Replacements in a minibinder against bacterial ribosomal protein bS6

The target, small ribosomal subunit protein bS6: MALRPYETMIVFDTTVDAQSIQQALDRALETIRNHGGSPGALDRWGKRPLAYEIKKRKEGYYVVVEFAGESSTVDELDRILTLSDEVLRFKILRRHDRAPARVAAEA

The starting design, a 74-residue helical minibinder: GGEEGLEDYSEEEVREQAQFVAFRVAKNKDLSFDEMLEFLRSNYDEYSKMSKKSLSRVIRLAREEVARQEAAAQ

Backbone model:
Amino acid sequence: MALRPYETMIVFDTTVDAQSIQQALDRALETIRNHGGSPGALDRWGKRPLAYEIKKRKEGYYVVVEFAGESSTVDELDRILTLSDEVLRFKILRRHDRAPARVAAEA
Amino acid sequence: GGEEGLEDYSEEEVREQAQFVAFRVAKNKDLSFDEMLEFLRSNYDEYSKMSKKSLSRVIRLAREEVARQEAAAQ
């Protein structure tokens, strides 16, 4: 019914070249748009150590994408990222709402 | 009930969650520990289901990760 805010953290394989990473990211953004969603802020956190090794990789390239969407948006994004060879791991989190007003304003 | 939906996470899951939470710590450095905990529980369905014990560990590890990332960027 109403669009809901989500965030996804995508961990890309750093052995894949930057153009392939960008193409995989663009594909994710298009998936969001094509399935009733709207991409928002994109935050490139860069290369970081993995919490544990994945396929013998000790680091990954982290991108966080905020988006609005529906459950169908999330389901299809999940499918595309799962099938993407460029992606070591990802996580999609539903936010309850747009972040509430700053906590201090409510105290 | 709602309290039975709260569970402890394994050490590996806690470390993985800390990677995601580190992004929020870095963007919200003005929040105290308790404010960050409330922010996460109030804004994300997954963290509202996590025990306060596990989420506190996640936040502590995330703060350490932000500090380590800052040092590595020097």
């Amino acid at each position: 019914m109403a669009l809901r805010p989500y965030e996804t953290m995508i961990v890309f394989d750093t052995t894949v070249d930057a153009q392939s990473i960008q193409q995989a990211l663009d594909r994710a953004l298009e998936t969001i748009r094509n399935h009733g969603g709207s991409p928002g802020a994109l935050d490139r956190w860069g290369k970081r150590p993995l919490a544990y090794e994945i396929k013998k990789r000790k680091e990954g390239y982290y991108v966080v994408v905020e988006f609005a969407g529906e459950s169908s948006t999330v389901d299809e994004l999940d499918r595309i990222l799962t099938l993407s060879d460029e992606v070591l791991r990802f996580k999609i989190l539903r936010r309850h709402d747009r972040a509430p007003a700053r906590v201090a304003a409510e105290a | 009930g709602g309290e039975e939906g709260l569970e402890d996470y394994s050490e590996e899951e806690v470390r993985e969650q800390a990677q995601f939470v580190a992004f929020r710590v870095a963007k919200n450095k003005d929040l105290s520990f308790d404010e960050m905990l409330e922010f996460l529980r109030s804004n994300y369905d997954e963290y509202s289901k996590m025990s306060k014990k596990s989420l506190s560990r996640v936040i502590r590890l995330a703060r350490e990760e932000v500090a380590r990332q800052e040092a590595a960027a020097q």

The site was a face of the target's β-sheet, with Met9, Trp45, Val64 and Leu93 providing nonpolar surface among charged Glu7, Asp43, Arg89, Lys91 and Arg94. Loops around target Ala51 and His96 flanked it. The starting binder laid helix 1 across the sheet, while its residues 43 to 47 ran beside target residues 93 to 96.

All the structures and binding outcomes here came from computational prediction, with nothing measured in the lab. Each trial was compared with the parent, meaning the best design up to that point.

Trial 1. Glu16Asp + Gln17Leu + Gln19Arg + Tyr44Glu. In binder helix 1, Glu16 formed a salt bridge with target Arg89, Gln17 rested on target Lys91, and Gln19 grazed target Met9, Ala51 and Tyr62. The binder's loop residue Tyr44 hydrogen-bonded to target Glu7 and packed against Leu93 and Arg95. This version was predicted to bind more loosely, and the parent stayed. It could not be placed reliably on the target, so there were no new contacts to read. An acid near target Glu7 might have been repelled, but any of the four replacements could have contributed.

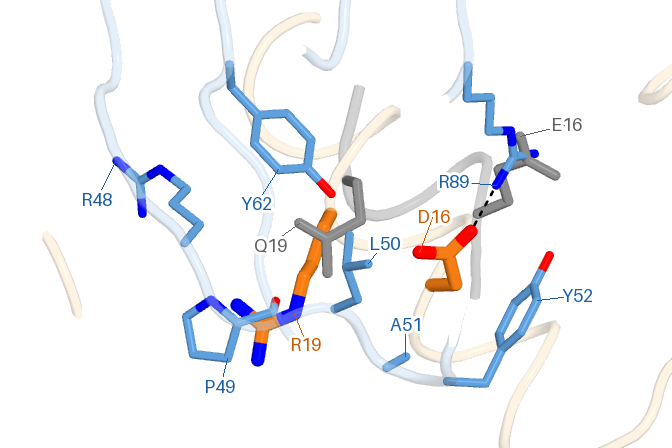
Gln19Arg and Glu16Asp near target Ala51, Tyr62 and Arg89, with old side chains gray, new ones orange and target residues blue. Here and below, any dashes link polar atoms that lie close in one sampled model; the text goes by what most predictions agree on, which may be fewer bonds.

Trial 2. Gln17Glu + Phe23Ile + Glu35Asn + Glu46Asp. Binder Gln17 lay on target Lys91, and Phe23, also in helix 1, on target Trp45 and Val64. Glu35 in helix 2 had no lasting contact, while Glu46 in helix 3 paired with target Lys91 and touched Leu93. The predicted effect on binding was about nil, so none was kept. Glu17 gained a salt bridge to target Lys91 as the shorter Asp46 lost one, and Ile23 packed on target Met9 and Trp45. Gains and losses may have cancelled.

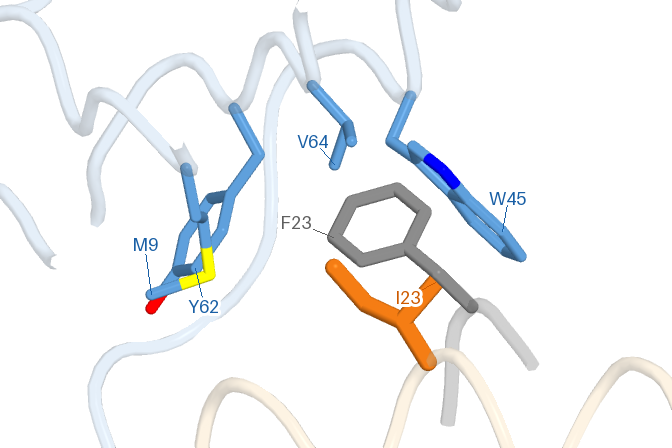
Phe23Ile beside target Met9, Trp45 and Val64.

Trial 3. Phe23Tyr. This added a hydroxyl to the binder ring that sat on target Trp45 and Val64. What it did, basically, was boost predicted binding, and it became the parent. Tyr23 kept both contacts, reached target Met9 and hydrogen-bonded to target Asp43. Tyrosine probably suited a spot where nonpolar surface ended at a carboxylate, since the ring could cover the one while the hydroxyl met the other.

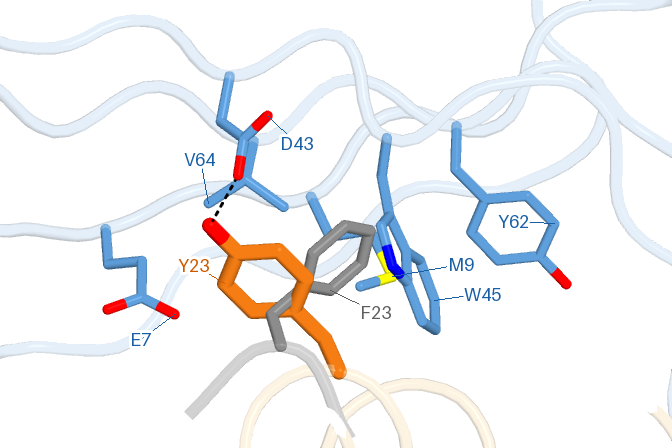
Phe23Tyr among target Met9, Asp43, Trp45 and Val64.

Trial 4. Tyr23Thr. The binder's tyrosine spanned target Met9, Asp43, Trp45 and Val64. Relative to the parent, threonine made a poorer predicted binder and was dropped. It still touched target Trp45 and Val64 but lost Met9 and the hydrogen bond to Asp43. A hydroxyl apparently needed a long enough side chain to deliver it.

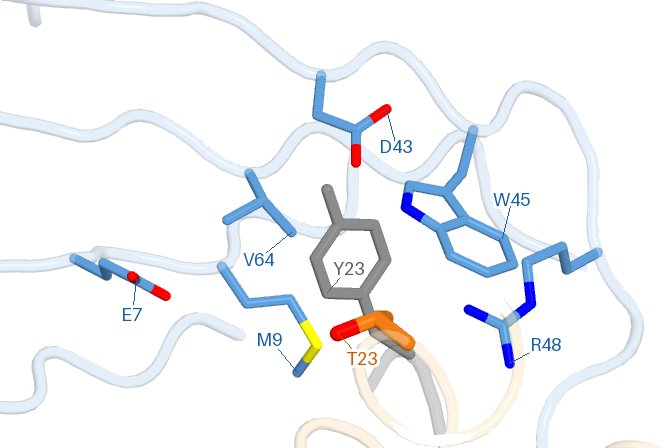
Tyr23Thr with target Met9, Asp43, Trp45 and Val64.

Trial 5. Glu16Tyr + Phe20Gly. Binder Glu16 was paired with target Arg89, and Phe20, a helical turn along, lay on target Met9 and Lys91. In the model this pair bound more loosely, and it was discarded. Tyr16 packed on target Arg89 and Lys91 and hydrogen-bonded to the Phe90 backbone, but the salt bridge was gone and Gly20 hardly reached target Met9. Losing the ring was a plausible cost, as was glycine's weak preference for helices, though neither replacement was isolated.

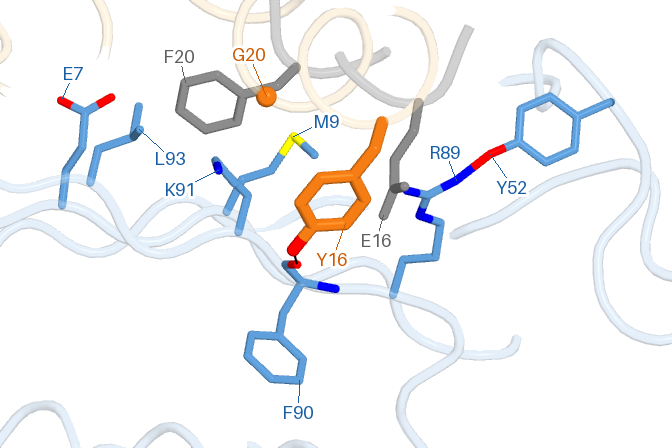
Glu16Tyr + Phe20Gly facing target Met9, Arg89, Phe90 and Lys91.

Trial 6. Gln19Gly. In this parent, Gln19 of binder helix 1 leaned on target Ala51. The computed effect on binding was essentially null, and the parent stayed. Gly19 only brushed target Met9, and binder Glu16 stopped packing on target Arg89. The glutamine had presumably been contributing little.

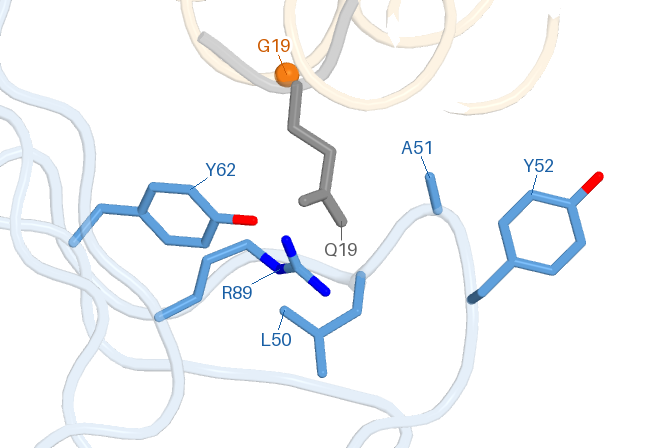
Gln19Gly near target Ala51, Tyr62 and Arg89.

Trial 7. Arg15Asn + Glu16Gln + Phe20Met + Arg68Pro. On binder helix 1, Arg15 touched target Tyr52, Glu16 paired with target Arg89, and Phe20 covered target Met9 and Lys91. Arg68 in helix 4 had no regular partner. What the set did was reduce predicted binding, so it was not kept. Asn15 and Met20 retained their predecessors' contacts, but neutral Gln16 lost the salt bridge and scarcely met target Arg89. Proline could also have disturbed helix 4, leaving several suspects.

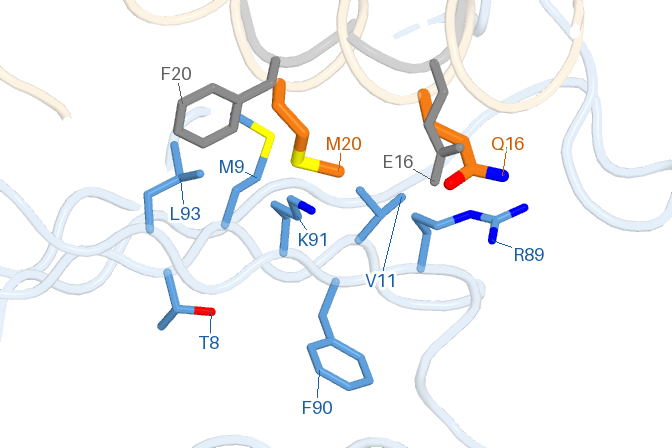
Phe20Met and Glu16Gln beside target Met9, Arg89 and Lys91.

Trial 8. Arg24His + Gln69Glu. Arg24 in binder helix 1 formed salt bridges with target Glu7 and Glu66 but sat near the like charge of target Arg95. Gln69 in helix 4 lay on target Arg48 and Pro49. Relative to the parent, the result was a roughly equivalent binder by prediction, and it was not adopted. His24 hydrogen-bonded to target Glu7, and Glu69 formed a salt bridge with target Arg48. The new pairing and the relief from repulsion may have offset the lost bridges.

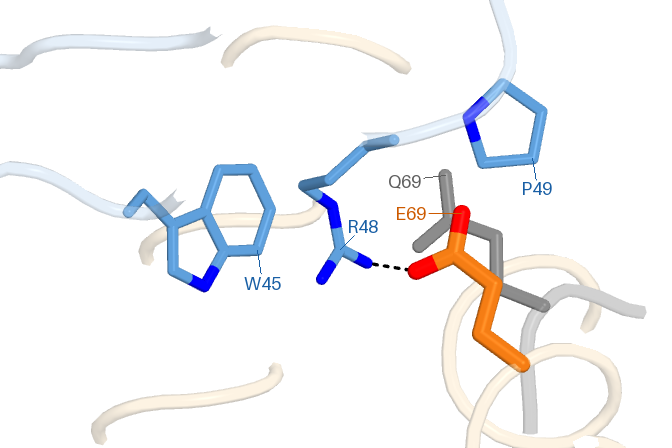
Gln69Glu next to target Trp45, Arg48 and Pro49.

Trial 9. Phe20Met. This time the binder ring over target Met9 and Lys91 was replaced alone. The variant was predicted to bind more loosely and was dropped. Met20 touched the same two residues, so the contacts did not explain the loss. A flat, rigid ring may fit this surface better than a flexible chain, which would agree with trials 5 and 7.

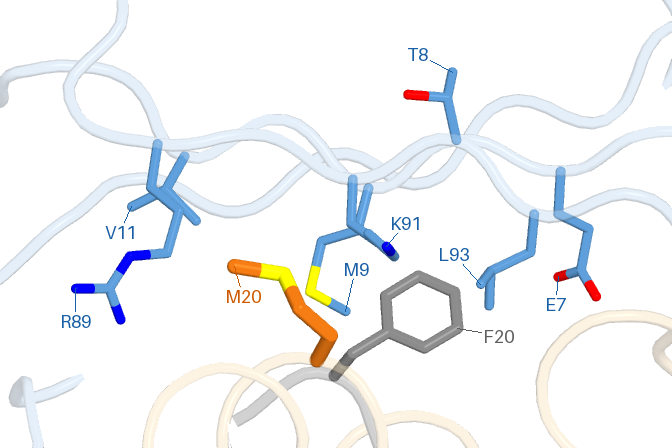
Phe20Met over target Met9 and Lys91.

Trial 10. Glu65Gln. Glu65 in binder helix 4 packed against target Ala51. The predicted effect on binding came out neutral, leaving the parent in place. Gln65 made the same contact, suggesting that the charge mattered little against this uncharged stretch of loop.

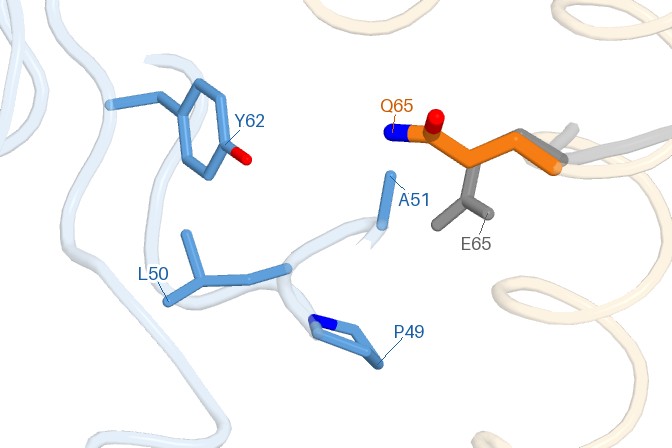
Glu65Gln beside target Pro49, Leu50 and Ala51.

Trial 11. Ser42Glu + Asp45Glu + Glu65Asn + Gln69Met. Ser42 in binder helix 2 skimmed target His96, and Asp45 in helix 3 held target Arg94 by a backbone hydrogen bond and a salt bridge. In helix 4, Glu65 touched target Ala51 and Gln69 touched target Arg48 and Pro49. Together the replacements boosted predicted binding, and all four entered the parent. Glu42 stayed peripheral and Asn65 stayed on target Ala51. Glu45 kept the backbone bond and added packing on target His96, though its salt bridge was absent here. Met69 extended onto target Trp45, a natural partner for a long nonpolar chain. The broader packing may have helped, but no single replacement could be credited.

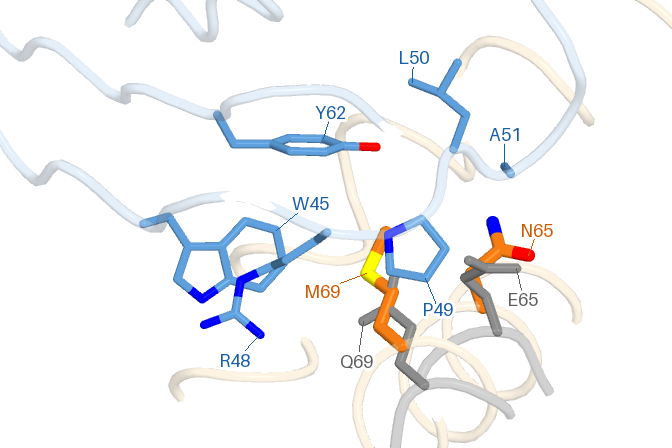
Gln69Met and Glu65Asn along target Trp45, Arg48, Pro49 and Ala51.

Trial 12. Glu12Ala. Glu12 in binder helix 1 had no persistent contact with the target. Relative to the parent, alanine gave about the same predicted binding and was not kept. It found no partner either, as might be expected for a position outside the interface.

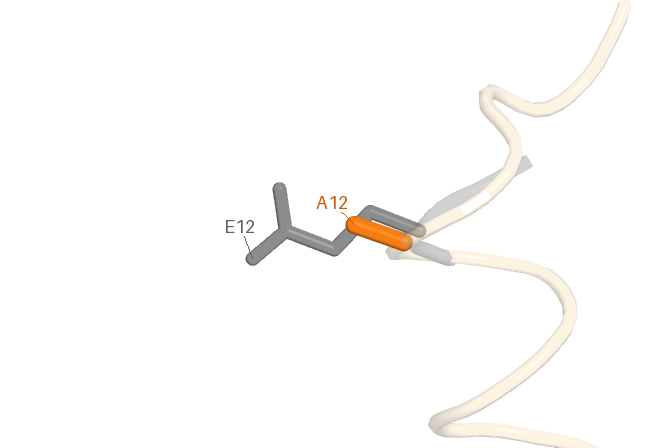
Glu12Ala, with no target residue near enough to be drawn.

Trial 13. Gln19Ile + Arg24Tyr. Binder Gln19 now hydrogen-bonded to target Tyr62, while Arg24 still bridged to target Glu7 and Glu66 close to Arg95. This pair was predicted to bind more tightly and became the parent. Ile19 packed on target Ile54, with its backbone hydrogen-bonded to Tyr62. Tyr24 hydrogen-bonded to target Glu7 and covered Met9 and Leu93. Both added nonpolar contact, and tyrosine also removed the like-charge pairing. Since histidine had removed it too without a net gain in trial 8, the added packing seemed the likelier reason, although the two shares could not be separated.

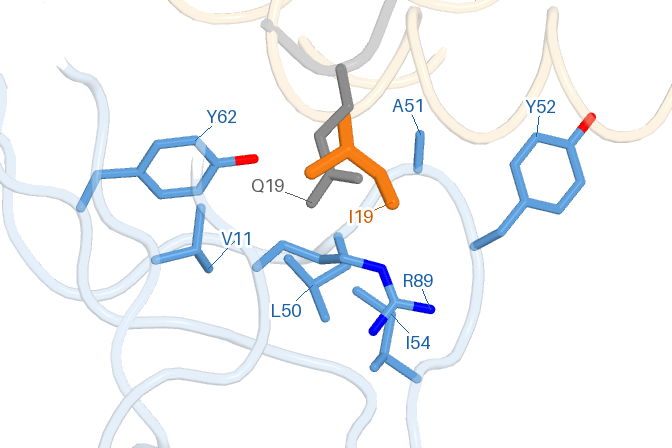
Gln19Ile near target Tyr52, Ile54 and Tyr62.

Trial 14. Asn65His + Met69Ile. Binder Asn65 touched target Ala51 and hydrogen-bonded to the Pro49 backbone, and Met69 lay across target Trp45, Arg48 and Pro49. The computed effect on binding was close to null, so the parent stayed. His65 packed along target Pro49, Leu50 and Ala51 and added a backbone hydrogen bond to Ala51, whereas Ile69 reached only Pro49. One position perhaps gained what the other gave up.

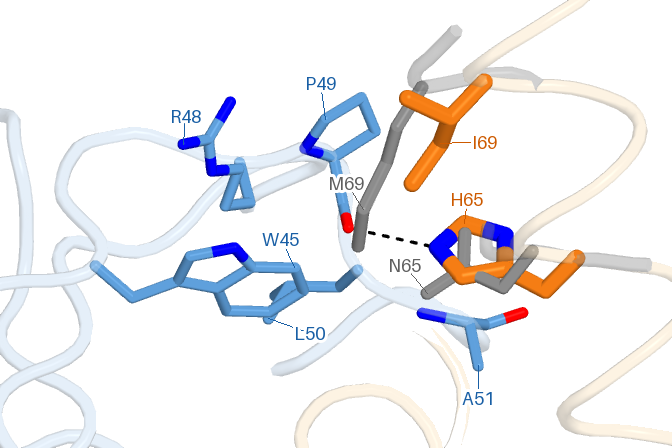
Asn65His + Met69Ile along target Trp45, Arg48, Pro49, Leu50 and Ala51.

Trial 15. Ile19Ala + Leu61Lys. Binder Ile19 packed on target Ile54, and Leu61 in helix 4 on target Tyr52. What these did, basically, was reduce predicted binding, and both were dropped. Ala19 made only glancing contact with target Ala51 and Tyr62, Lys61 had no stable partner, and binder Asn65 lost its bond to the target Pro49 backbone. Stripping two hydrophobic contacts from one loop probably loosened it. Glycine at 19 had been tolerated in an earlier parent, so a small residue there could not be blamed on its own.

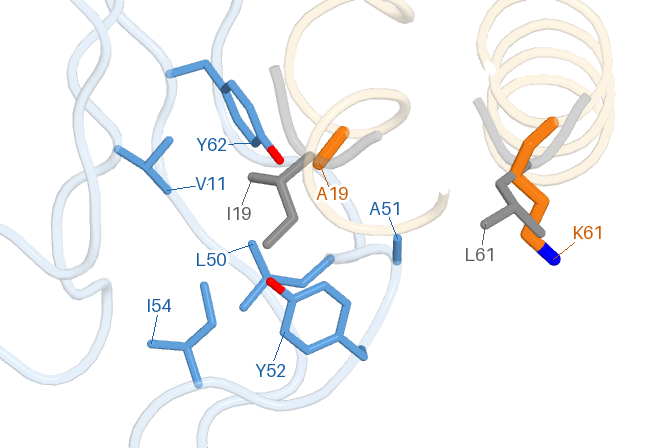
Ile19Ala + Leu61Lys facing target Ala51, Tyr52, Ile54 and Tyr62.

Trial 16. Tyr44Leu. The binder's loop tyrosine hydrogen-bonded to target Glu7 and packed on Glu7, Leu93 and Arg95. Relative to the parent, leucine made an about equal binder in the model and was not adopted. It lost target Glu7 but kept Leu93 and Arg95. The hydrogen bond thus looked dispensable, possibly because binder Tyr24 already supplied one to Glu7.

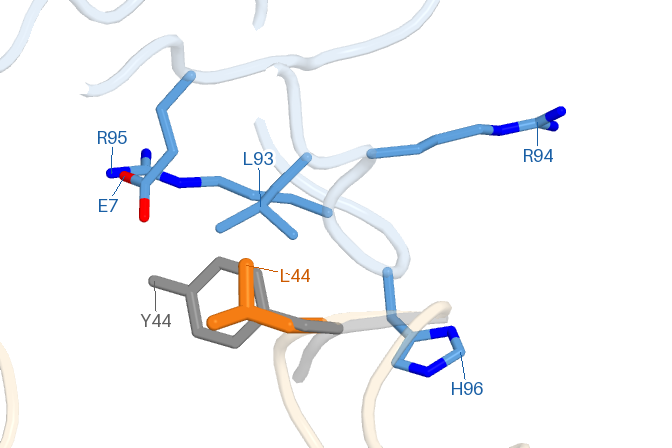
Tyr44Leu beside target Glu7, Leu93 and Arg95.

Trial 17. Gly2Pro + Ala22Thr. Gly2, in the binder's N-terminal loop, had no consistent target contact, and Ala22 in helix 1 just reached target Trp45. This version was predicted to bind more tightly and became the parent. Pro2 remained off the interface, while Thr22 and binder Lys27 both packed on target Trp45. Fuller coverage of the indole ring was the likelier reason, though an indirect effect of the proline was not excluded.

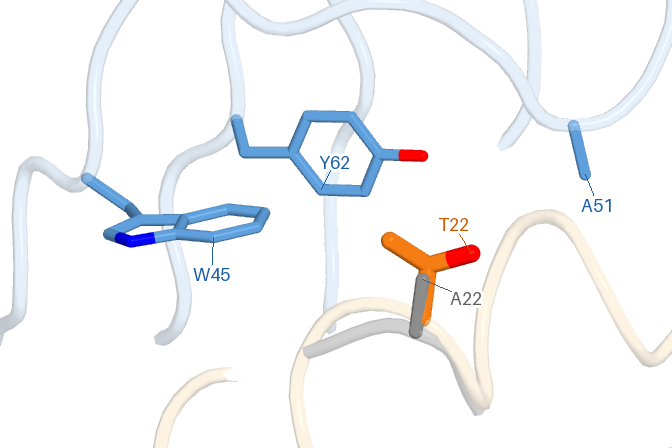
Ala22Thr next to target Trp45, Ala51 and Tyr62.

The best design overall came from trial 17 and carried Gly2Pro + Gln19Ile + Ala22Thr + Phe23Tyr + Arg24Tyr + Ser42Glu + Asp45Glu + Glu65Asn + Gln69Met. It was predicted to bind far better than the starting design, with a confidently modelled interface.

Its sequence: GPEEGLEDYSEEEVREQAIFVTYYVAKNKDLSFDEMLEFLRENYEEYSKMSKKSLSRVIRLARENVARMEAAAQ

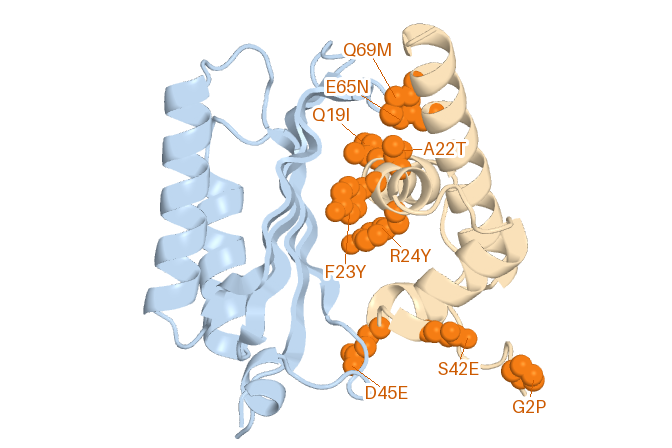
The whole final complex, with the target pale blue, the binder pale orange and side chains that differ from the start as orange spheres.

The predictions favored an aromatic face on binder helix 1, laid over the target's sheet. The clearest evidence was for Phe20 over target Met9 and Lys91, and for Tyr23 covering target Trp45 and Val64 while hydrogen-bonding to Asp43. Other favored residues arrived in groups and were individually less certain: Tyr24 at target Glu7, Met9 and Leu93, Thr22 and Met69 on target Trp45, and Ile19 on target Ile54.

Around that core, the best design kept salt bridges from binder Glu16, Lys27, Glu45 and Glu46 to target Arg89, Asp43, Arg94 and Lys91, respectively. Binder residues 43 and 45 made backbone hydrogen bonds with target His96 and Arg94. Binder position 44 accepted either tyrosine or leucine against target Leu93, and position 65 tolerated several polar side chains.

What the predictions argued against was replacing the ring at binder position 20, shrinking Tyr23 to threonine, or giving up the hydrophobic side chains at 19 and 61 together. Every set that removed Glu16 also fared worse, though always alongside other replacements. New salt bridges came with no net predicted gain in trials 2 and 8, whereas each improved design packed more broadly against the target's nonpolar surface.